Q: What surface of the target does the binder cover?

A: It lies across a patch of beta strands and neighbouring loops on the helix-destabilizing protein from Sphingopyxis, where charged and hydrophobic side chains sit close together. All structures and outcomes here are computed predictions, not laboratory measurements.

Q: The target's sequence is: MKQKADFIITGRIGKIDAKEKVAHIDVATKYPYKDKDDNWKDRTVWNRVTLFKKQHERVTEIGVGDLVTFEGRVGQSSYERNGVRHYNVDLTVNDFTIERRKGEQATTTNDTPPAEDDDHVPF

The starting design, a helical minibinder of 66 residues, is: STLSEDDLETFYFFAEAYIDQLREKRGEEREAKARETYDWFRENYGGSAYLIAFIKSLLMRVLREN

The two are predicted to dock like this:
């Protein structure tokens, strides 16, 4: 019997950090849940998945905003820094399926937006 | 040129997703995250002055909370 520690994540791609032999992808998944007052709410969960080798070669098939299902292997790694042990969840992608591409973004010329580049705002 | 319904759905999805991240931070980290978030929306939705104005207003509102 083959041993397994697997994950499945369906979500929208928020960021692709592609390097020469590895890519990291930040994936946002929206979860409905019921609060203690019996009201339905949504919570966004972010996960980082990693593509190596064959899956890394396919990273150009996906883009920010795409709805994608990733499946693969889950593990935990750790390192120590300044006497403190840090833990990471490693999500290594075995395969992915594009469920829906982000629609082509239409450019709109709106007539009267608020000013965007004012120094008095926090950004 | 007009925004599709999918463009608007995706915009609001990410607005909510990034606002959730922003609310988990405080002080200088929150301000830095808001700037990073604003830059992300300008890169991905910068063709819509309306959406950029909307997200700027939303980010300013969140920064004034707490």
């Amino acid at each position: 019997m083959k041993q397994k520690a697997d994950f499945i994540i369906t979500g929208r791609i928020g960021k692709i950090d592609a390097k020469e032999k590895v890519a990291h992808i930040d994936v946002a998944t929206k979860y409905p849940y019921k609060d203690k007052d019996d009201n339905w709410k949504d919570r966004t969960v972010w996960n980082r998945v990693t593509l190596f080798k064959k899956q890394h070669e396919r990273v150009t098939e996906i883009g920010v905003g795409d709805l994608v299902t990733f499946e693969g292997r889950v593990g935990q790694s750790s390192y120590e820094r300044n006497g403190v042990r840090h833990y990471n969840v490693d999500l290594t992608v075995n395969d992915f399926t594009i469920e829906r591409r982000k629609g082509e973004q239409a450019t709109t010329t709106n007539d009267t937006p608020p000013a965007e580049d004012d120094d008095h705002v926090p950004f | 040129s007009t925004l599709s319904e999918d463009d608007l759905e995706t915009f609001y999805f990410f607005a909510e997703a990034y606002i959730d991240q922003l609310r988990e931070k405080r002080g200088e980290e929150r301000e830095a995250k808001a700037r990073e978030t604003y830059d992300w929306f300008r890169e991905n939705y910068g063709g819509s002055a309306y959406l950029i104005a909307f997200i700027k207003s939303l980010l300013m509102r969140v920064l004034r909370e707490n």

What happens with A17S, in the binder's first helix?

A: Ala17 rests against the target's Thr44 and Trp46, and its backbone hydrogen-bonds to Trp46. The edit ranks lower than the parent, meaning the best design so far, and is dropped. The variant cannot be placed reliably on the target, but a polar hydroxyl may be unwelcome beside the tryptophan ring.

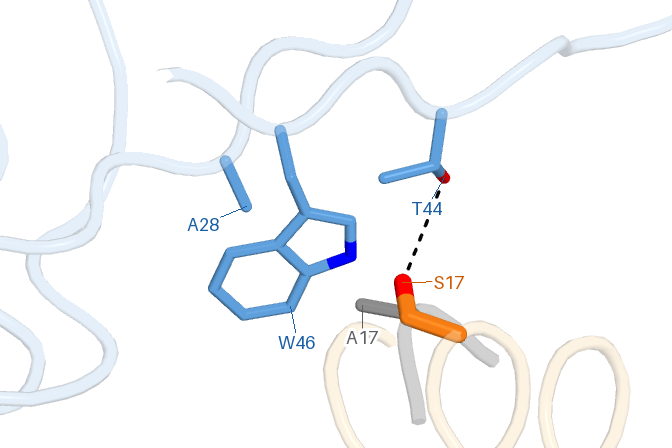
A17S, with the old side chain in gray, the new one in orange and the target's Ala28, Thr44 and Trp46 in blue. Throughout, dashed lines are the polar contacts of just the one model drawn; the discussion ignores those that don't recur across predictions.

Q: What about R35L, in the second helix?

A: Arg35 lies against Phe123, the target's last residue. The variant ranks about level, so the parent stays. Leucine keeps that contact, suggesting that the ring accepts a hydrocarbon surface from either side chain.

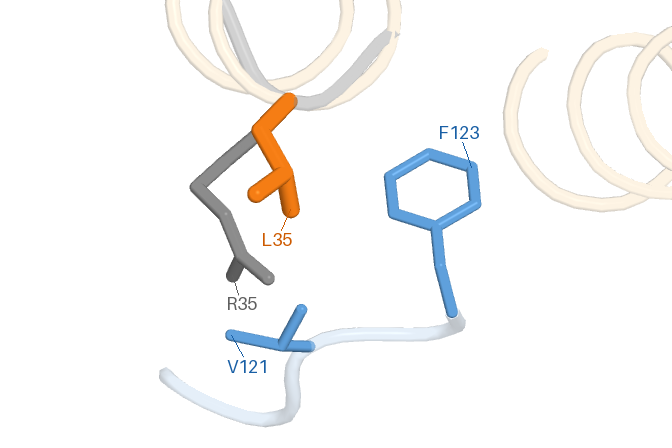
R35L beside the target's Val121 and Phe123, with the old binder laid onto the new pose.

Q: And L59A, in the third helix?

A: Leu59 also touches the target's Phe123. Shortening it is expected to hurt, and leucine stays. No dependable pose emerges; alanine may offer too little hydrophobic surface, either to that ring or to the binder's own core.

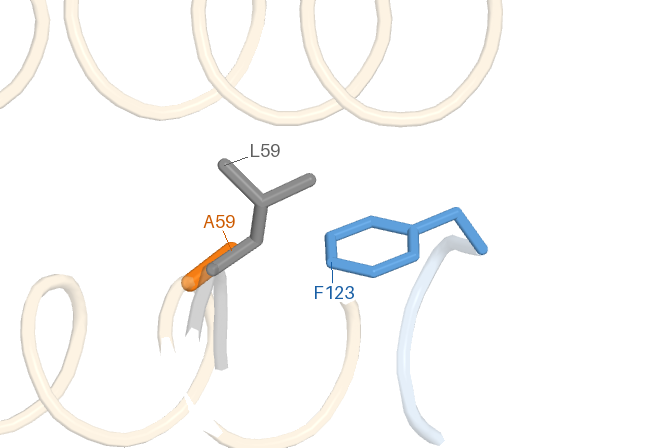
L59A next to the target's Phe123.

Q: What does D6G do?

A: Asp6, near the start of the first helix, forms a salt bridge with the target's Arg100 and a hydrogen bond to its Gly103 backbone. Glycine comes out ahead in the prediction, and this variant becomes the parent. The pose shifts, with Gly6 only grazing the target. The binder's Ser4 now bonds to Gly103, and its Thr10 settles against the target's Arg12 and Lys102, while its Tyr18 loses a hydrogen bond to the target's Gly14 backbone. The new seating plausibly outweighs the lost bonds.

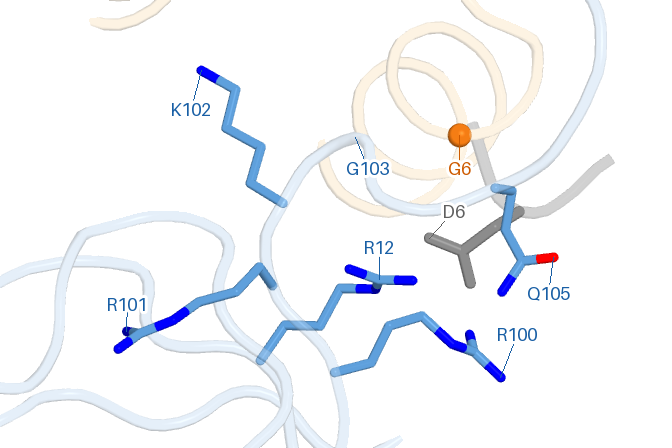
D6G among the target's Arg12, Arg100, Lys102, Gly103 and Gln105.

Q: How does A17L fare on this parent?

A: Ala17 still sits against the target's Thr44 and Trp46. With leucine, the design is expected to be a much weaker binder, and it is discarded. Its placement is uncertain, but a site that suits a methyl group probably lacks room for a branched chain.

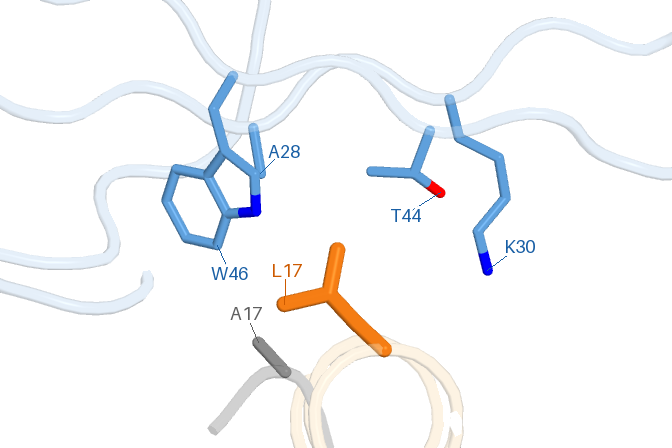
A17L facing the target's Ala28, Lys30, Thr44 and Trp46.

Q: What comes of D7E and D20E together?

A: Both aspartates are in the first helix and only brush the target, Asp7 at Lys102 and Gly103, Asp20 at Asp42, Arg43 and Thr44. The pair ranks higher, and both edits are carried forward. Glu7 remains marginal, whereas Glu20 lies against Arg43 and Thr44 and hydrogen-bonds to the threonine's backbone and side chain. Glutamate's extra methylene probably supplies the reach, though neither edit is tried alone, so the credit cannot be divided.

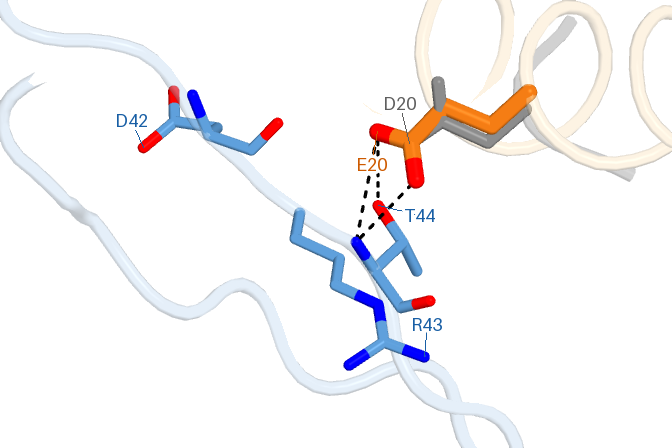
D20E beside the target's Asp42, Arg43 and Thr44.

Q: With those in place, what does A17S do?

A: Alanine again starts out touching the target's Thr44 and Trp46. Serine comes out behind in the prediction and is not kept. It hydrogen-bonds to Thr44 but loses the Trp46 contact. The new bond may not repay the cost of taking a hydroxyl out of water.

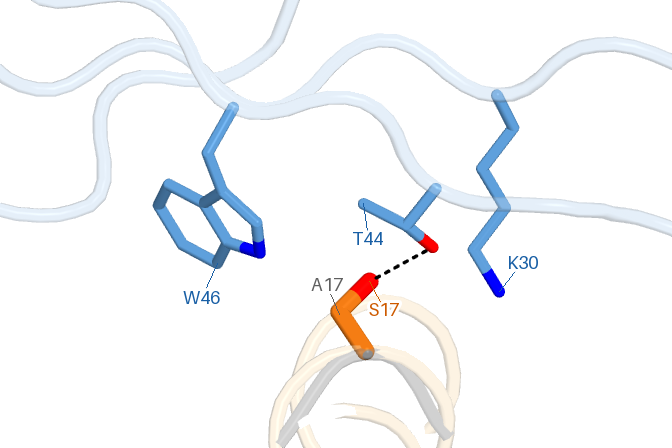
A17S near the target's Lys30, Thr44 and Trp46, with the old binder laid onto the new pose.

Q: What about F13Y, in the first helix?

A: Phe13 lies across the target's Arg12, Ala28 and Lys30. The ranking is essentially unchanged, and the parent stays. Tyrosine keeps those contacts and adds hydrogen bonds, to Ala28's backbone and from its own backbone to Lys30. The shared ring seems to matter more than the added bonds.

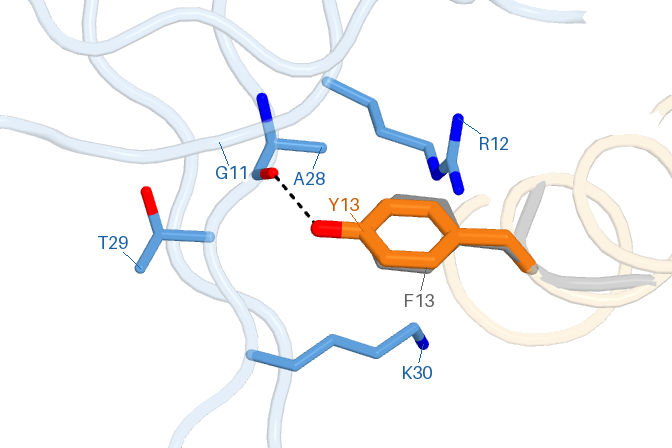
F13Y with the target's Arg12, Ala28 and Lys30, the old binder laid onto the new pose.

Q: And F14L, one residue along?

A: Phe14 nestles among the target's Arg12, Ile13, Gly14, Trp46 and Gly65. Leucine ranks far lower and is dropped. It makes only glancing contacts and does not reach Trp46. The pose shifts, giving hydrogen bonds from the binder's Ala17 and Tyr18 to the target's Trp46 and Gly14, respectively. These apparently cannot replace a flat ring lying on the backbone that glycines leave exposed.

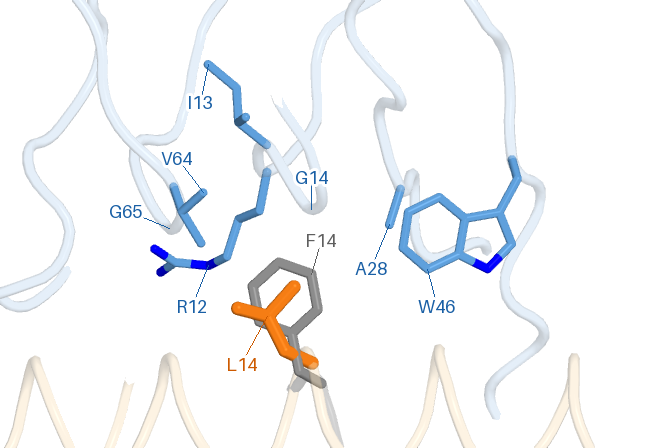
F14L among the target's Arg12, Ile13, Gly14, Trp46, Val64 and Gly65.

Q: How does Q21M compare?

A: Gln21, further along the first helix, leans on the target's Trp46. The prediction is about even, so glutamine stays. Methionine touches the same ring, and its greater hydrophobicity seems to add little.

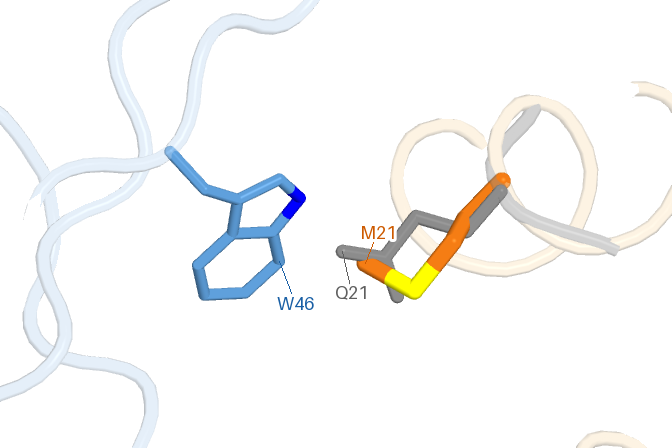
Q21M beside the target's Trp46, with the old binder laid onto the new pose.

Q: What if F13Y and F14L are combined?

A: Both phenylalanines touch the target's Arg12, with Phe13 extending to its Ala28 and Lys30 and Phe14 covering the patch around its Gly14 and Trp46. The combination ranks lower and is set aside. Tyr13 bonds to Ala28's backbone, but Leu14 again only skims the surface in a shifted pose. The drop is smaller than with F14L alone, so tyrosine may partly cushion the loss of the neighbouring ring.

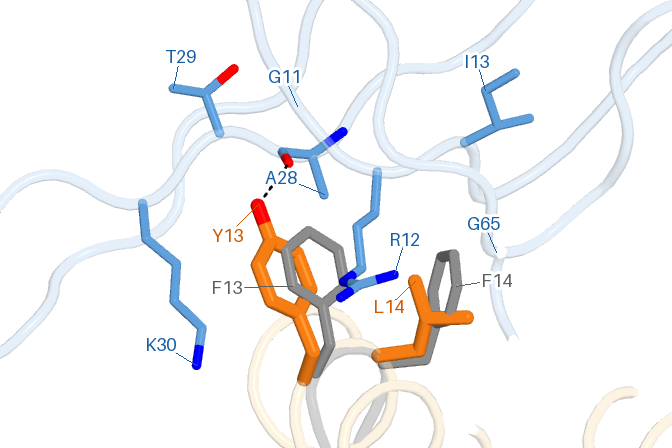
F13Y and F14L near the target's Arg12, Ile13, Ala28, Lys30 and Gly65, with the old binder laid onto the new pose.

Q: What happens with E9S and T10Q, both in the first helix?

A: Glu9 forms a salt bridge with the target's Arg100. Thr10 fits against the target's Arg12, Gly65 and Lys102, hydrogen-bonding to Arg12 and the Lys102 backbone. Together the edits are expected to hurt badly, and neither is kept. There is no trustworthy pose to inspect. Serine removes a charge and glutamine may crowd threonine's niche, so either or both could be responsible.

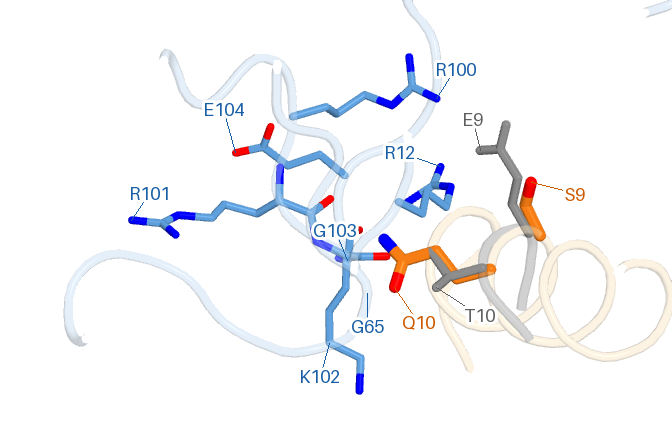
E9S and T10Q with the target's Arg12, Gly65, Arg100 and Lys102, the variant laid onto the parent's pose.

Q: What about W40I, in the second helix?

A: Trp40 touches the target's Val64 and hydrogen-bonds to its Gly14 backbone. Isoleucine comes out far behind in the prediction, so tryptophan stays. The variant's position is unresolved, but isoleucine has neither the broad ring nor its NH donor, and either loss could matter.

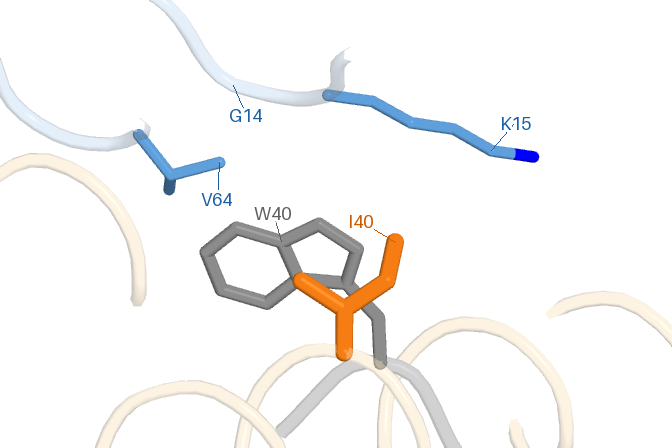
W40I beside the target's Gly14, Lys15 and Val64.

Q: How does F13L fare?

A: The parent's Phe13 spans the target's Arg12, Ala28 and Lys30. The variant is expected to be a much weaker binder and is dropped. It finds no convincing placement. Since tyrosine is tolerated here, the site probably needs an aromatic face against the long arginine and lysine side chains.

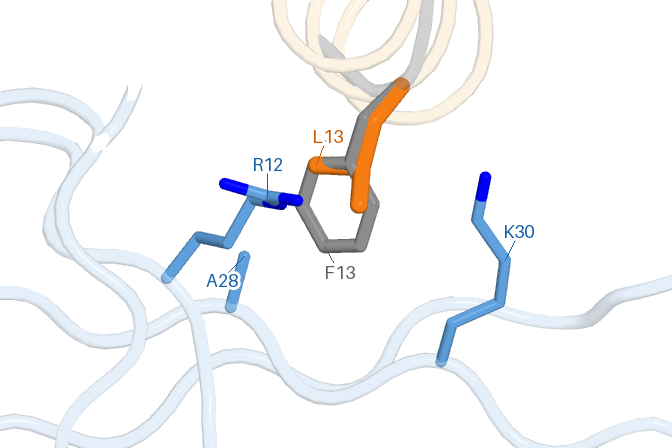
F13L with the target's Arg12, Ala28 and Lys30, the variant laid onto the parent's pose.

Q: And Y45F, in the second helix?

A: Tyr45 makes only faint contact with the target's Lys102. Removing its hydroxyl is expected to help, and the edit joins the parent. Phe45 rests against Lys102, and the backbone of the binder's Asn44 gains a hydrogen bond to that residue. The plain ring may settle more easily along the lysine's hydrocarbon stem.

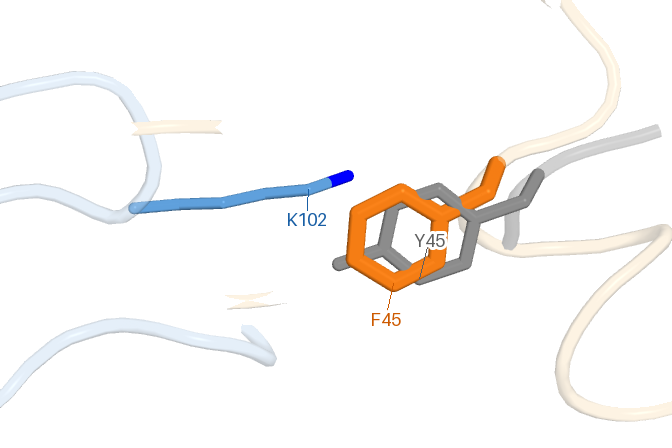
Y45F next to the target's Lys102.

Q: What does M60E do, in the third helix?

A: Met60 touches the target's Phe123 in the starting design but has no consistent target contact in this parent. The variant ranks higher and becomes the parent. Glu60 has no lasting contact either, so the interface contacts do not explain the gain.

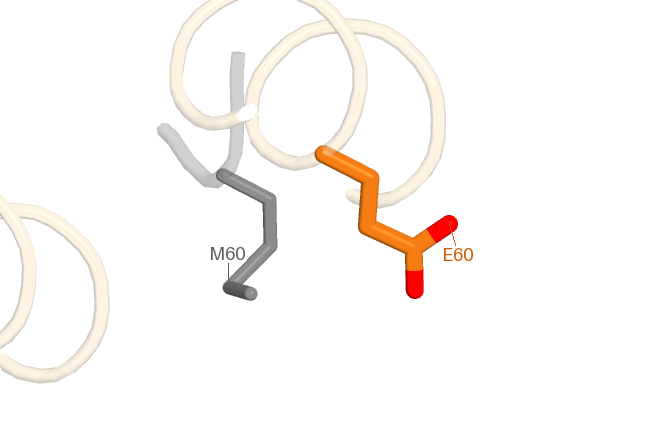
M60E, with no target residue near enough to be drawn.

Q: What about A17S together with E31R?

A: Ala17 now rests on the target's Thr44, while Glu31, in the second helix, has no regular partner on the target. The pair ranks far lower and is discarded. Ser17 hydrogen-bonds to Thr44, the pose shifts, and the binder's Gln21 loses the target's Trp46. Arg31 finds no partner. Serine's earlier results make it a suspect, but the charge reversal may contribute too.

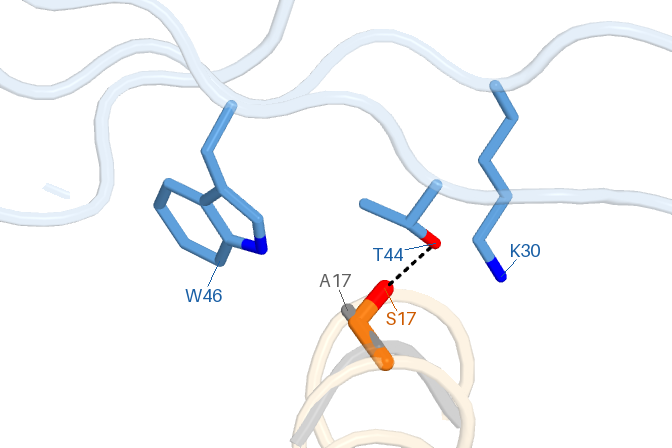
A17S near the target's Lys30, Thr44 and Trp46.

Q: Which design is best overall?

A: The one carrying D6G, D7E, D20E, Y45F and M60E. It ranks far higher than the start, and its interface is predicted with confidence. Its sequence is: STLSEGELETFYFFAEAYIEQLREKRGEEREAKARETYDWFRENFGGSAYLIAFIKSLLERVLREN

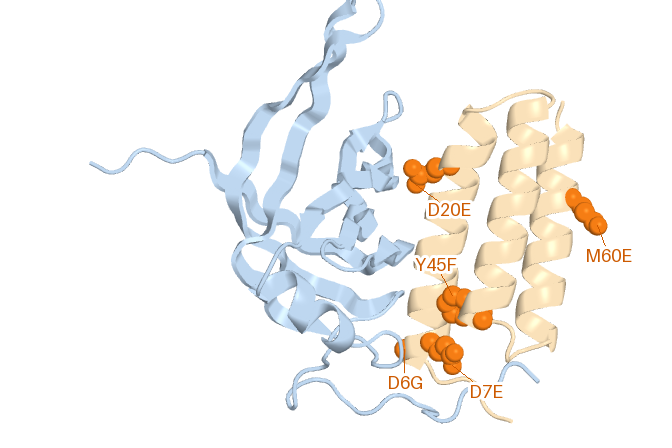
The final complex, with the target in pale blue, the binder in pale orange and side chains that differ from the start as orange spheres.

Q: So what does this target want from a binder?

A: The predictions favor an aromatic centre: phenylalanine or tyrosine at binder position 13 over the target's Arg12, Ala28 and Lys30, phenylalanine at 14 by its Gly14 and Trp46, and tryptophan at 40 reaching its Gly14 and Val64. At 17, alanine is preferred to both serine and leucine, while 21 accepts glutamine or methionine.

Around that centre, the favored design pairs Glu9 with the target's Arg12 and Arg100, Glu16 with its Lys30, and Glu20 with its Thr44, and tucks Thr10 between its Arg12 and Lys102, though no trial isolates these residues. Beside the target's loop at Lys102 and Gly103, the predictions prefer glycine at binder position 6 and phenylalanine at 45. In the third helix they favor Leu59 and Glu60, although neither is part of the final interface.

They argue against swapping the central rings for branched aliphatic side chains, adding bulk or polarity at 17, and assuming that an extra hydrogen bond makes up for a poorer fit.